# Reshaping a nanobody against HopJ

The starting nanobody sat against a mostly helical face of the HopJ type III effector protein. Its CDR1 and CDR2 loops and two framework phenylalanines covered target Ala75, Leu78 and Ala79, while CDR3 reached target Pro81 and Met93. Binder Arg53 formed a salt bridge with target Glu64.

Target sequence: MAQALLEQLKNGQAKFADVMSYIEQHYTHTPTAFQNGAQHNASTENQGSAKVFSFAQLNGLNPEDTLALFAEHYAVVLATPESTDHQNIRQFMQHGWQGIKFEGQALAAK

Starting nanobody: QVQLVETGGGLVQAGGSLRLSCAASGRNLSDFVIAWFRQAPGTEREFVALILRNDRTFYADSVKGRFVISRDNDKNMAYLQMNSLKSEDTAIYYCGALDKKDLFGRKFRFKSGYWGQGTQVTVSS

The predicted pose of the binder on its target:
Amino acid sequence: MAQALLEQLKNGQAKFADVMSYIEQHYTHTPTAFQNGAQHNASTENQGSAKVFSFAQLNGLNPEDTLALFAEHYAVVLATPESTDHQNIRQFMQHGWQGIKFEGQALAAK
Amino acid sequence: QVQLVETGGGLVQAGGSLRLSCAASGRNLSDFVIAWFRQAPGTEREFVALILRNDRTFYADSVKGRFVISRDNDKNMAYLQMNSLKSEDTAIYYCGALDKKDLFGRKFRFKSGYWGQGTQVTVSS
């Protein structure tokens, strides 16, 4: 499941919208609050990040492959090291899986 | 430790092309995200292009369609092909390399990677 998506990202073909579509095709999303390092995300916030992190966790992805799922947004972070945008990406780079805590189940396989 | 040396800069007419090279020694570039930044006098250093470890590339809007970043891991080289050059492309160009310890496990910062001394590109109109 995850391997085909990762291959598309490695080949430079997939954008973040494609990652979102892939997750939504295979999982039912429930808006869910989660902590990511210093960033608290309410169930009404950053649910694209909730989908990425939940999907990556369910599929056993390491941190590097997880960040690849953010596609062009990860590249923006790398290009702008001094910025404070995309806090979920920046926090995950710093804290990894140890900083992630969901308050419920964000994704359920279909 | 990795050392990076940029070459290929110089004086070029507007509309012309240059190819910058970034030679690495000490470690394999395959372990790094490679980026090019540039800085004109009196400005902050500006992102130009990057290539991820999986070879996915990204460009600043100002250079998209004109510049191509690439690398040759066998030669331990990275490149920036610059086409259709404009006077606003005049700057010192820096090659940078960021590995896992520069990207993960600590707060990501501009200075955490390895950088070359830069090469001057001057575009005359």
């Amino acid at each position: 499941m995850a391997q085909a998506l990762l291959e598309q990202l490695k080949n430079g073909q997939a954008k973040f919208a494609d990652v979102m579509s892939y997750i939504e095709q295979h999982y039912t999303h429930t808006p869910t609050a989660f902590q990511n390092g210093a960033q608290h995300n309410a169930s009404t916030e950053n649910q694209g990040s909730a989908k990425v992190f939940s999907f990556a966790q369910l599929n056993g992805l390491n941190p590097e492959d997880t960040l690849a799922l953010f596609a062009e947004h990860y590249a923006v972070v790398l290009a702008t090291p001094e910025s404070t945008d995309h806090q979920n990406i920046r926090q995950f780079m710093q804290h990894g899986w140890q900083g992630i805590k969901f308050e419920g189940q964000a994704l359920a396989a279909k | 430790q990795v050392q990076l040396v940029e070459t290929g800069g110089g004086l070029v007419q507007a509309g012309g092309s240059l190819r910058l090279s970034c030679a690495a020694s000490g470690r394999n570039l395959s372990d790094f995200v490679i980026a090019w930044f540039r800085q004109a006098p009196g400005t902050e250093r500006e992102f130009v292009a990057l290539i991820l470890r999986n070879d996915r590339t990204f460009y600043a809007d100002s250079v998209k369609g004109r510049f191509v970043i690439s690398r040759d891991n066998d030669k331990n080289m990275a490149y920036l092909q610059m086409n259709s050059l404009k006077s606003e492309d005049t700057a010192i160009y820096y090659c940078g390399a960021l590995d896992k310890k520069d990207l993960f496990g600590r707060k990501f910062r501009f200075k955490s990677g390895y950088w070359g001394q830069g090469t001057q590109v001057t575009v005359s109109s």

All structures and binding outcomes here were predicted computationally, not measured. Substitutions were made in the binder, each time on the current lead, and numbering runs sequentially along each chain rather than following an antibody scheme.

## Design 1: p.Leu52Thr + p.Ser112Tyr

Leu52 in CDR2 only grazed target Leu78, and Ser112 in CDR3 had no stable partner. With both replaced, the modelled interface improved, making this the current lead. Thr52 remained peripheral, while Tyr112 hydrogen-bonded to the target's Leu78 backbone and lay against Pro81. Aromatic rings pair well with proline, so tyrosine plausibly helped, though neither change was tested alone.

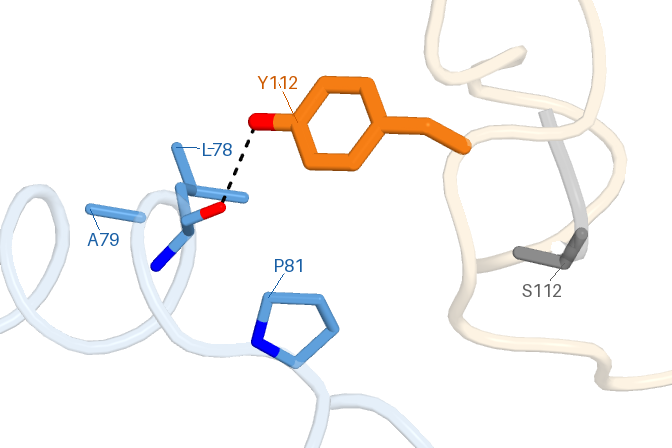
Close-up of p.Ser112Tyr (old side chain gray, new orange) with target Leu78, Ala79 and Pro81 (blue), the old binder overlaid on the new pose. Throughout, dashed lines are the polar contacts of just the one model drawn; the text counts only contacts that most of the models share.

## Design 2: p.Asn54Gly + p.Phe110Leu

Asn54 in CDR2 skimmed target Lys10, Glu64 and Asp65; Phe110 in CDR3 covered target Val77, Leu78, Pro81 and Met93. The pair was predicted to strengthen binding and was carried forward. Leu110 kept target Pro81 and Met93, and binder Arg56 gained a backbone hydrogen bond with target Lys10. Glycine's flexibility may have helped CDR2 settle.

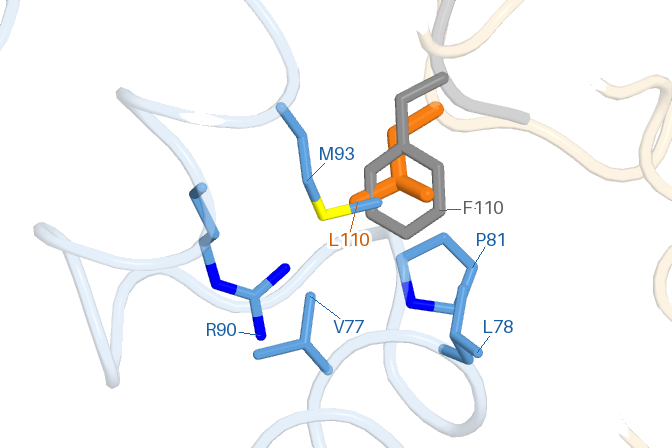
The p.Phe110Leu site among target Val77, Leu78, Pro81 and Met93.

## Design 3: p.Arg56Asn + p.Tyr112Trp

Arg56 in CDR2 touched target Gly12 and Ala71 and hydrogen-bonded to the Lys10 and Ala14 backbones; Tyr112 engaged target Leu78 and Pro81. The prediction was about level, so the current lead stayed. Asn56 found target Leu9 and Ala68, while Trp112 kept the hydrogen bond but lost target Pro81. Gains and losses may have cancelled.

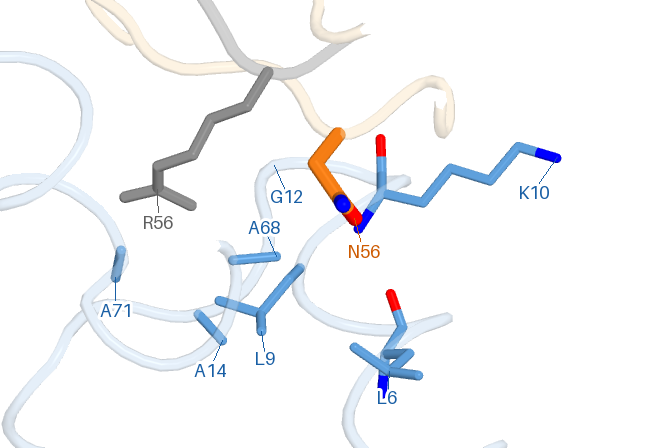
The p.Arg56Asn site with target Leu9, Lys10 and Ala68.

## Design 4: p.Phe58Trp + p.Tyr112Trp

Phe58 in CDR2 rested on target Ala75, Val76 and Ala79, with Tyr112 beside target Leu78 and Pro81. This design came out behind in the prediction. Trp112 kept both partners, but Trp58 reached toward target Leu9, Ala71 and Glu72, and the pose shifted. The added bulk may have displaced binder Val33 and Leu50, which both lost contacts.

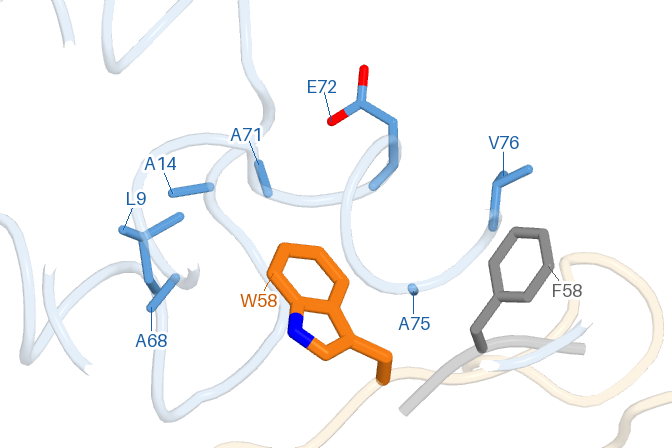
The p.Phe58Trp site near target Leu9, Ala71, Glu72 and Ala75.

## Design 5: p.Phe108Pro

Phe108 in CDR3 leaned on target Met93 and Gln94. Proline left predicted binding essentially unchanged and was not adopted. It retained only Gln94, while binder Leu110 picked up target Val77, suggesting that the aromatic ring was dispensable in this setting.

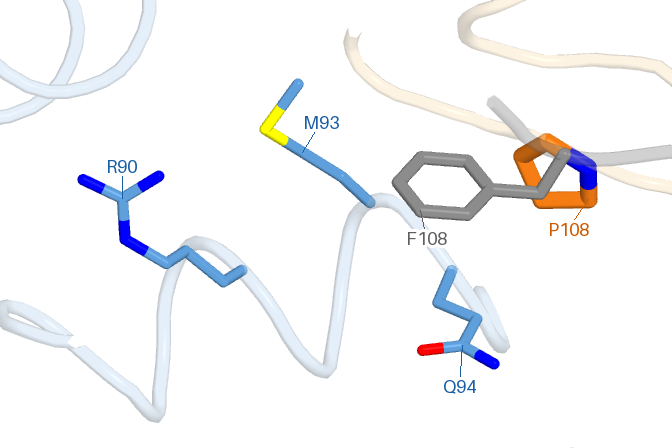
The p.Phe108Pro site beside target Arg90, Met93 and Gln94.

## Design 6: p.Leu98Tyr + p.Leu110Val

Within CDR3, Leu98 brushed target Leu78, and Leu110 met target Pro81 and Met93. The modelled interface deteriorated. Tyr98 hydrogen-bonded to target Gln94 and Val110 to the target's Pro81 backbone, but the pose moved and binder Arg56 lost its hydrogen bonds. Gains in CDR3 apparently came at CDR2's expense.

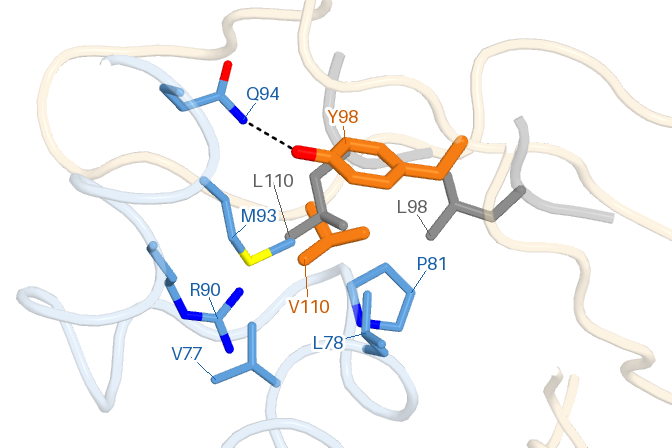
The p.Leu98Tyr + p.Leu110Val sites with target Pro81, Met93 and Gln94.

## Design 7: p.Gly54Val + p.Asp55Glu

Gly54 and Asp55 in CDR2 had only glancing contact with target Lys10. Replacing them was expected to reduce affinity. Val54 pressed against that lysine and Glu55 stayed marginal, so the contacts did not explain the result. Perhaps branched valine strained a turn that accepted both glycine and asparagine.

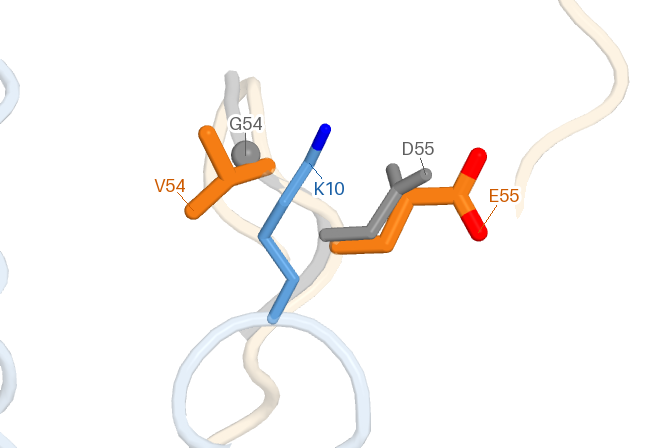
The p.Gly54Val + p.Asp55Glu sites next to target Lys10.

## Design 8: p.Leu103Phe + p.Leu110Asp

Both CDR3 leucines touched target Met93, and Leu110 also met target Pro81. The substitutions were predicted to weaken binding sharply. Phe103 added target Leu67, but Asp110 made no lasting contact. Putting a charge beside a nonpolar patch was probably costly, although the phenylalanine may have contributed.

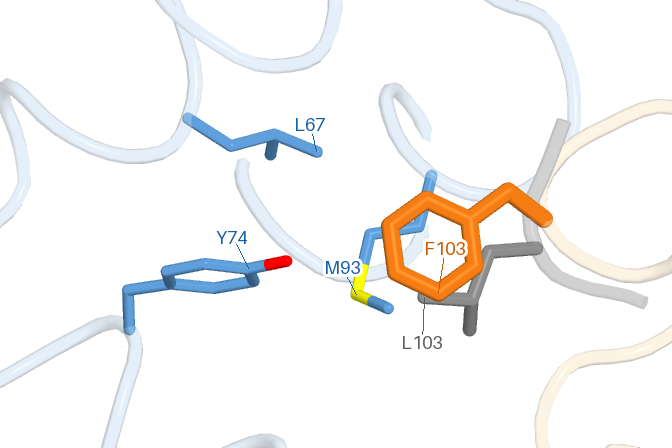
The p.Leu103Phe site with target Leu67, Tyr74 and Met93.

## Design 9: p.Arg56Thr + p.Phe108Met

Arg56 held the target backbone at Lys10 and Ala14, while Phe108 met target Met93 and Gln94. Predicted binding weakened. Thr56 touched only target Lys10, and Met108 only target Gln94. Thinner contact in both loops was a likely cause.

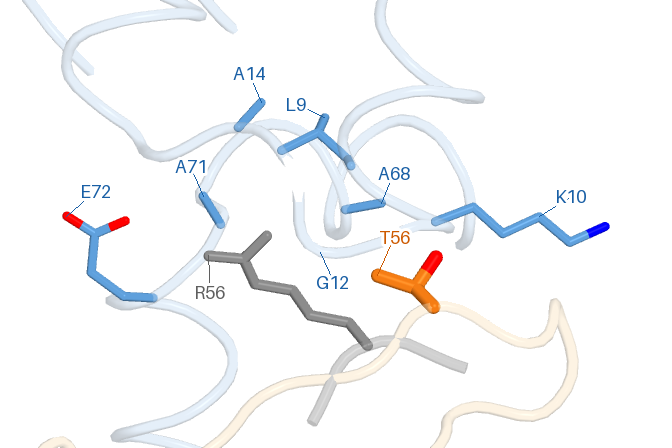
The p.Arg56Thr site near target Lys10, Gly12, Ala14 and Ala71.

## Design 10: p.Phe104Tyr + p.Tyr112Leu

Phe104 in CDR3 nestled against target Pro63, Glu64 and Leu67, and Tyr112 engaged target Leu78 and Pro81. The design came out far behind in the prediction. No reliable pose emerged, leaving no contacts to interpret. Leucine cannot supply tyrosine's side-chain hydrogen bond, and the new hydroxyl at 104 may also have fitted poorly.

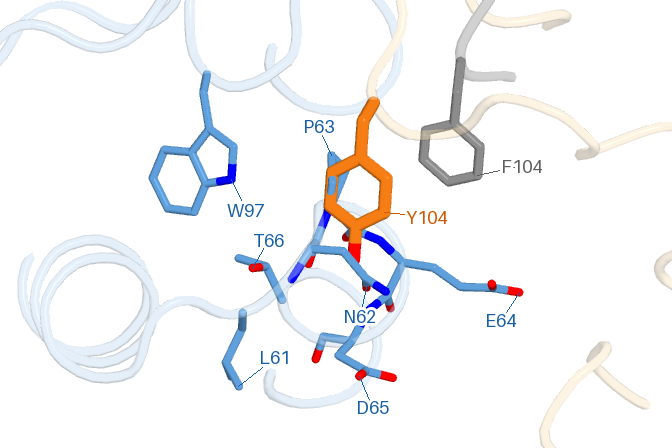
The p.Phe104Tyr variant overlaid on the earlier pose, near target Pro63, Glu64 and Trp97.

## Design 11: p.Asp55Gly + p.Arg56Phe

Asp55 grazed target Lys10, while Arg56 spanned target Lys10, Gly12, Ala14 and Ala71. Expected affinity hardly moved, and the current lead remained. Phe56 settled against target Leu6, Leu9, Lys10 and Ala68. This largely nonpolar contact may have offset arginine's lost hydrogen bonds.

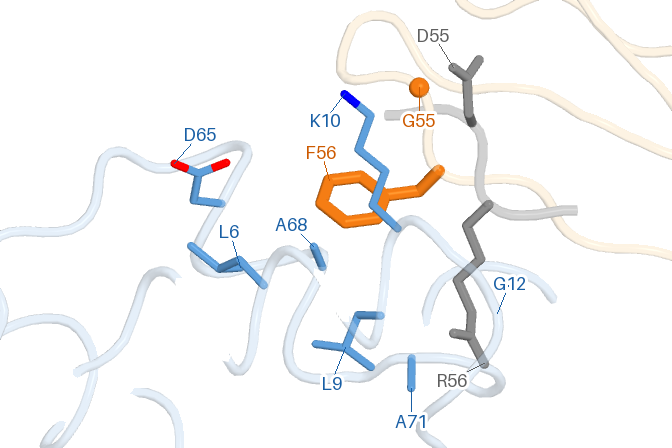
The p.Asp55Gly + p.Arg56Phe sites with target Leu6, Leu9, Lys10 and Ala68.

## Design 12: p.Thr52Asn + p.Phe58Asp

Thr52 skimmed target Leu78, and Phe58 covered target Ala75, Val76 and Ala79. The modelled interface deteriorated severely. The nanobody adopted a different pose, with Asn52 bonding to the target backbone at Gly12 and Gln13, and Asp58 close to target Glu72. Lost hydrophobic cover and repulsion between the acids were plausible causes.

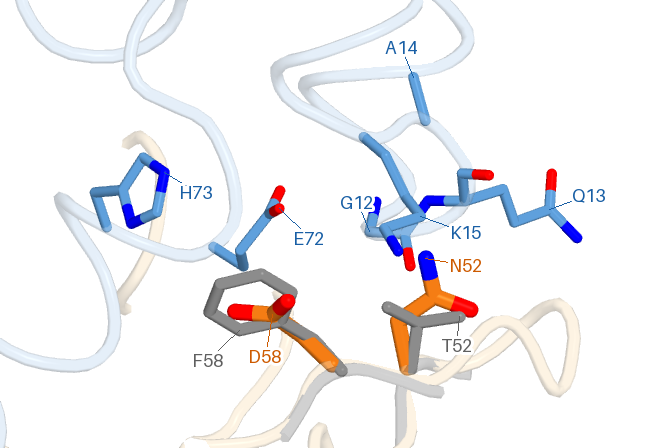
The p.Thr52Asn + p.Phe58Asp sites near target Gly12, Gln13 and Glu72, the old binder overlaid on the new pose.

## Design 13: p.Leu50Tyr

Leu50 in CDR2 fitted against target Ala75, Leu78 and Ala79. This single substitution was expected to reduce affinity greatly. The binder could not be placed with confidence; most likely this snug, nonpolar site had no room for a larger ring with a polar tip.

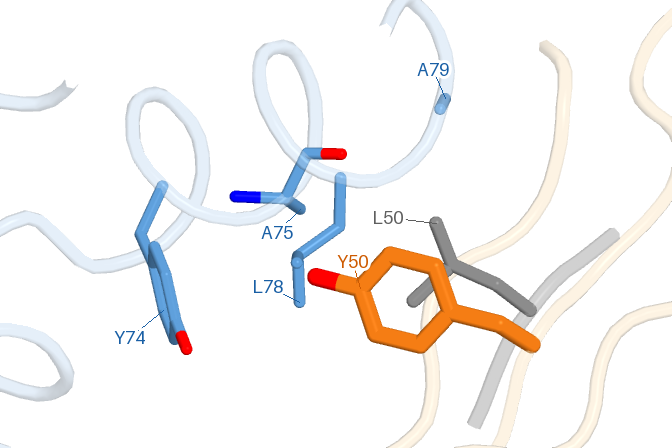
The p.Leu50Tyr site among target Tyr74, Ala75, Leu78 and Ala79.

## Design 14: p.Phe58Tyr + p.Leu110Asp

Phe58 lay over target Ala75, Val76 and Ala79, and Leu110 over target Pro81 and Met93. The pair was predicted to weaken binding. Tyr58 kept the same partners, whereas Asp110 traded its nonpolar contacts for a salt bridge with target Arg90. Together with design 8, this suggested that aspartate was a poor replacement for leucine, even with a charged partner.

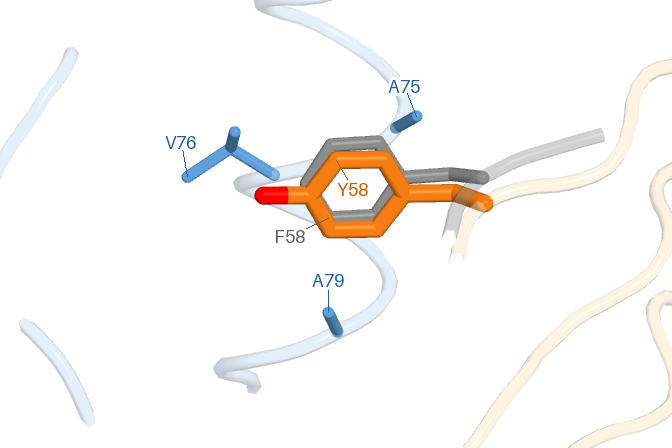
The p.Phe58Tyr site over target Ala75, Val76 and Ala79.

## Design 15: p.Arg56Tyr

Arg56 bonded to the target backbone at Lys10 and Ala14 and touched Gly12 and Ala71. Tyrosine came out far ahead in the prediction, giving a new current lead. It lay against target Leu9, Lys10, Asp65 and Ala68 and hydrogen-bonded to Asp65. The pose shifted, bringing binder Leu98 onto target Pro81 and binder Lys111 onto target Glu82.

A ring and a hydroxyl together probably mattered, since designs with phenylalanine, asparagine or threonine here brought no gain, although each carried a second substitution.

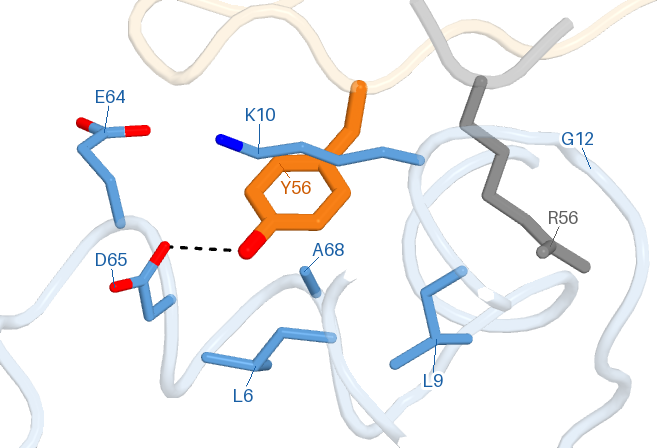
The p.Arg56Tyr site with target Leu9, Lys10, Asp65 and Ala68.

## Design 16: p.Phe108Pro + p.Lys111Arg

In CDR3, Phe108 touched target Met93 and Gln94, and Lys111 met target Glu82. The modelled interface deteriorated markedly. Pro108 kept only target Gln94, Arg111 left the glutamate, and binder Leu98 lost target Pro81. Proline had been neutral in design 5, so the cause may have been arginine, the combination, or a shifted pose less tolerant of proline.

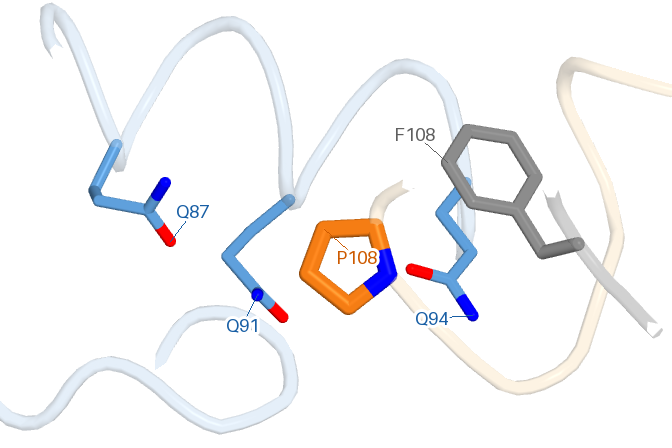
The p.Phe108Pro site near target Gln87, Gln91 and Gln94, the old binder overlaid on the new pose.

## The final design

Design 15 was the overall best, far ahead of the start in the prediction and with a confidently modelled interface. It carried p.Leu52Thr + p.Asn54Gly + p.Arg56Tyr + p.Phe110Leu + p.Ser112Tyr.

Final sequence: QVQLVETGGGLVQAGGSLRLSCAASGRNLSDFVIAWFRQAPGTEREFVALITRGDYTFYADSVKGRFVISRDNDKNMAYLQMNSLKSEDTAIYYCGALDKKDLFGRKFRLKYGYWGQGTQVTVSS

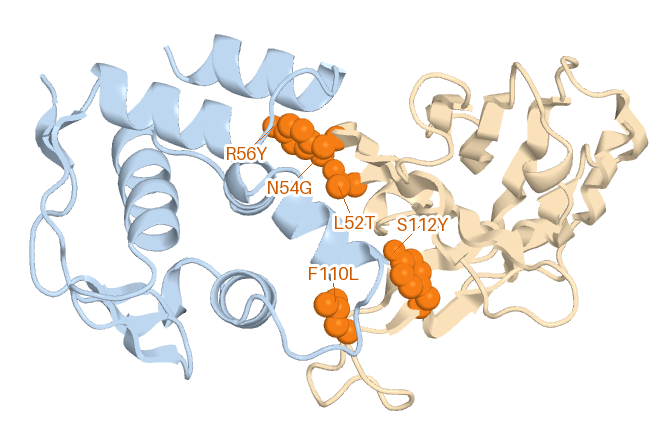
The final complex, with the target pale blue, the binder pale orange and the substituted side chains as orange spheres.

## What HopJ wants from a binder

The predictions favored a hydrophobic center: binder Leu50 against target Leu78, Phe58 over target Ala71, Tyr74 and Ala75, and Leu110 against target Pro81 and Met93. On either side, they favored tyrosines that combined ring contact with a hydrogen bond. Tyr56, reaching target Leu9 and Asp65, had the clearest support; Tyr112, at target Leu78 and Pro81, was only tested alongside other changes.

The clearest thing to avoid was tyrosine at binder position 50. Paired substitutions also argued against aspartate at 58 or 110, tryptophan at 58 and valine at 54. Overall, the predictions favored side chains that added contact while keeping both CDR2 and CDR3 seated.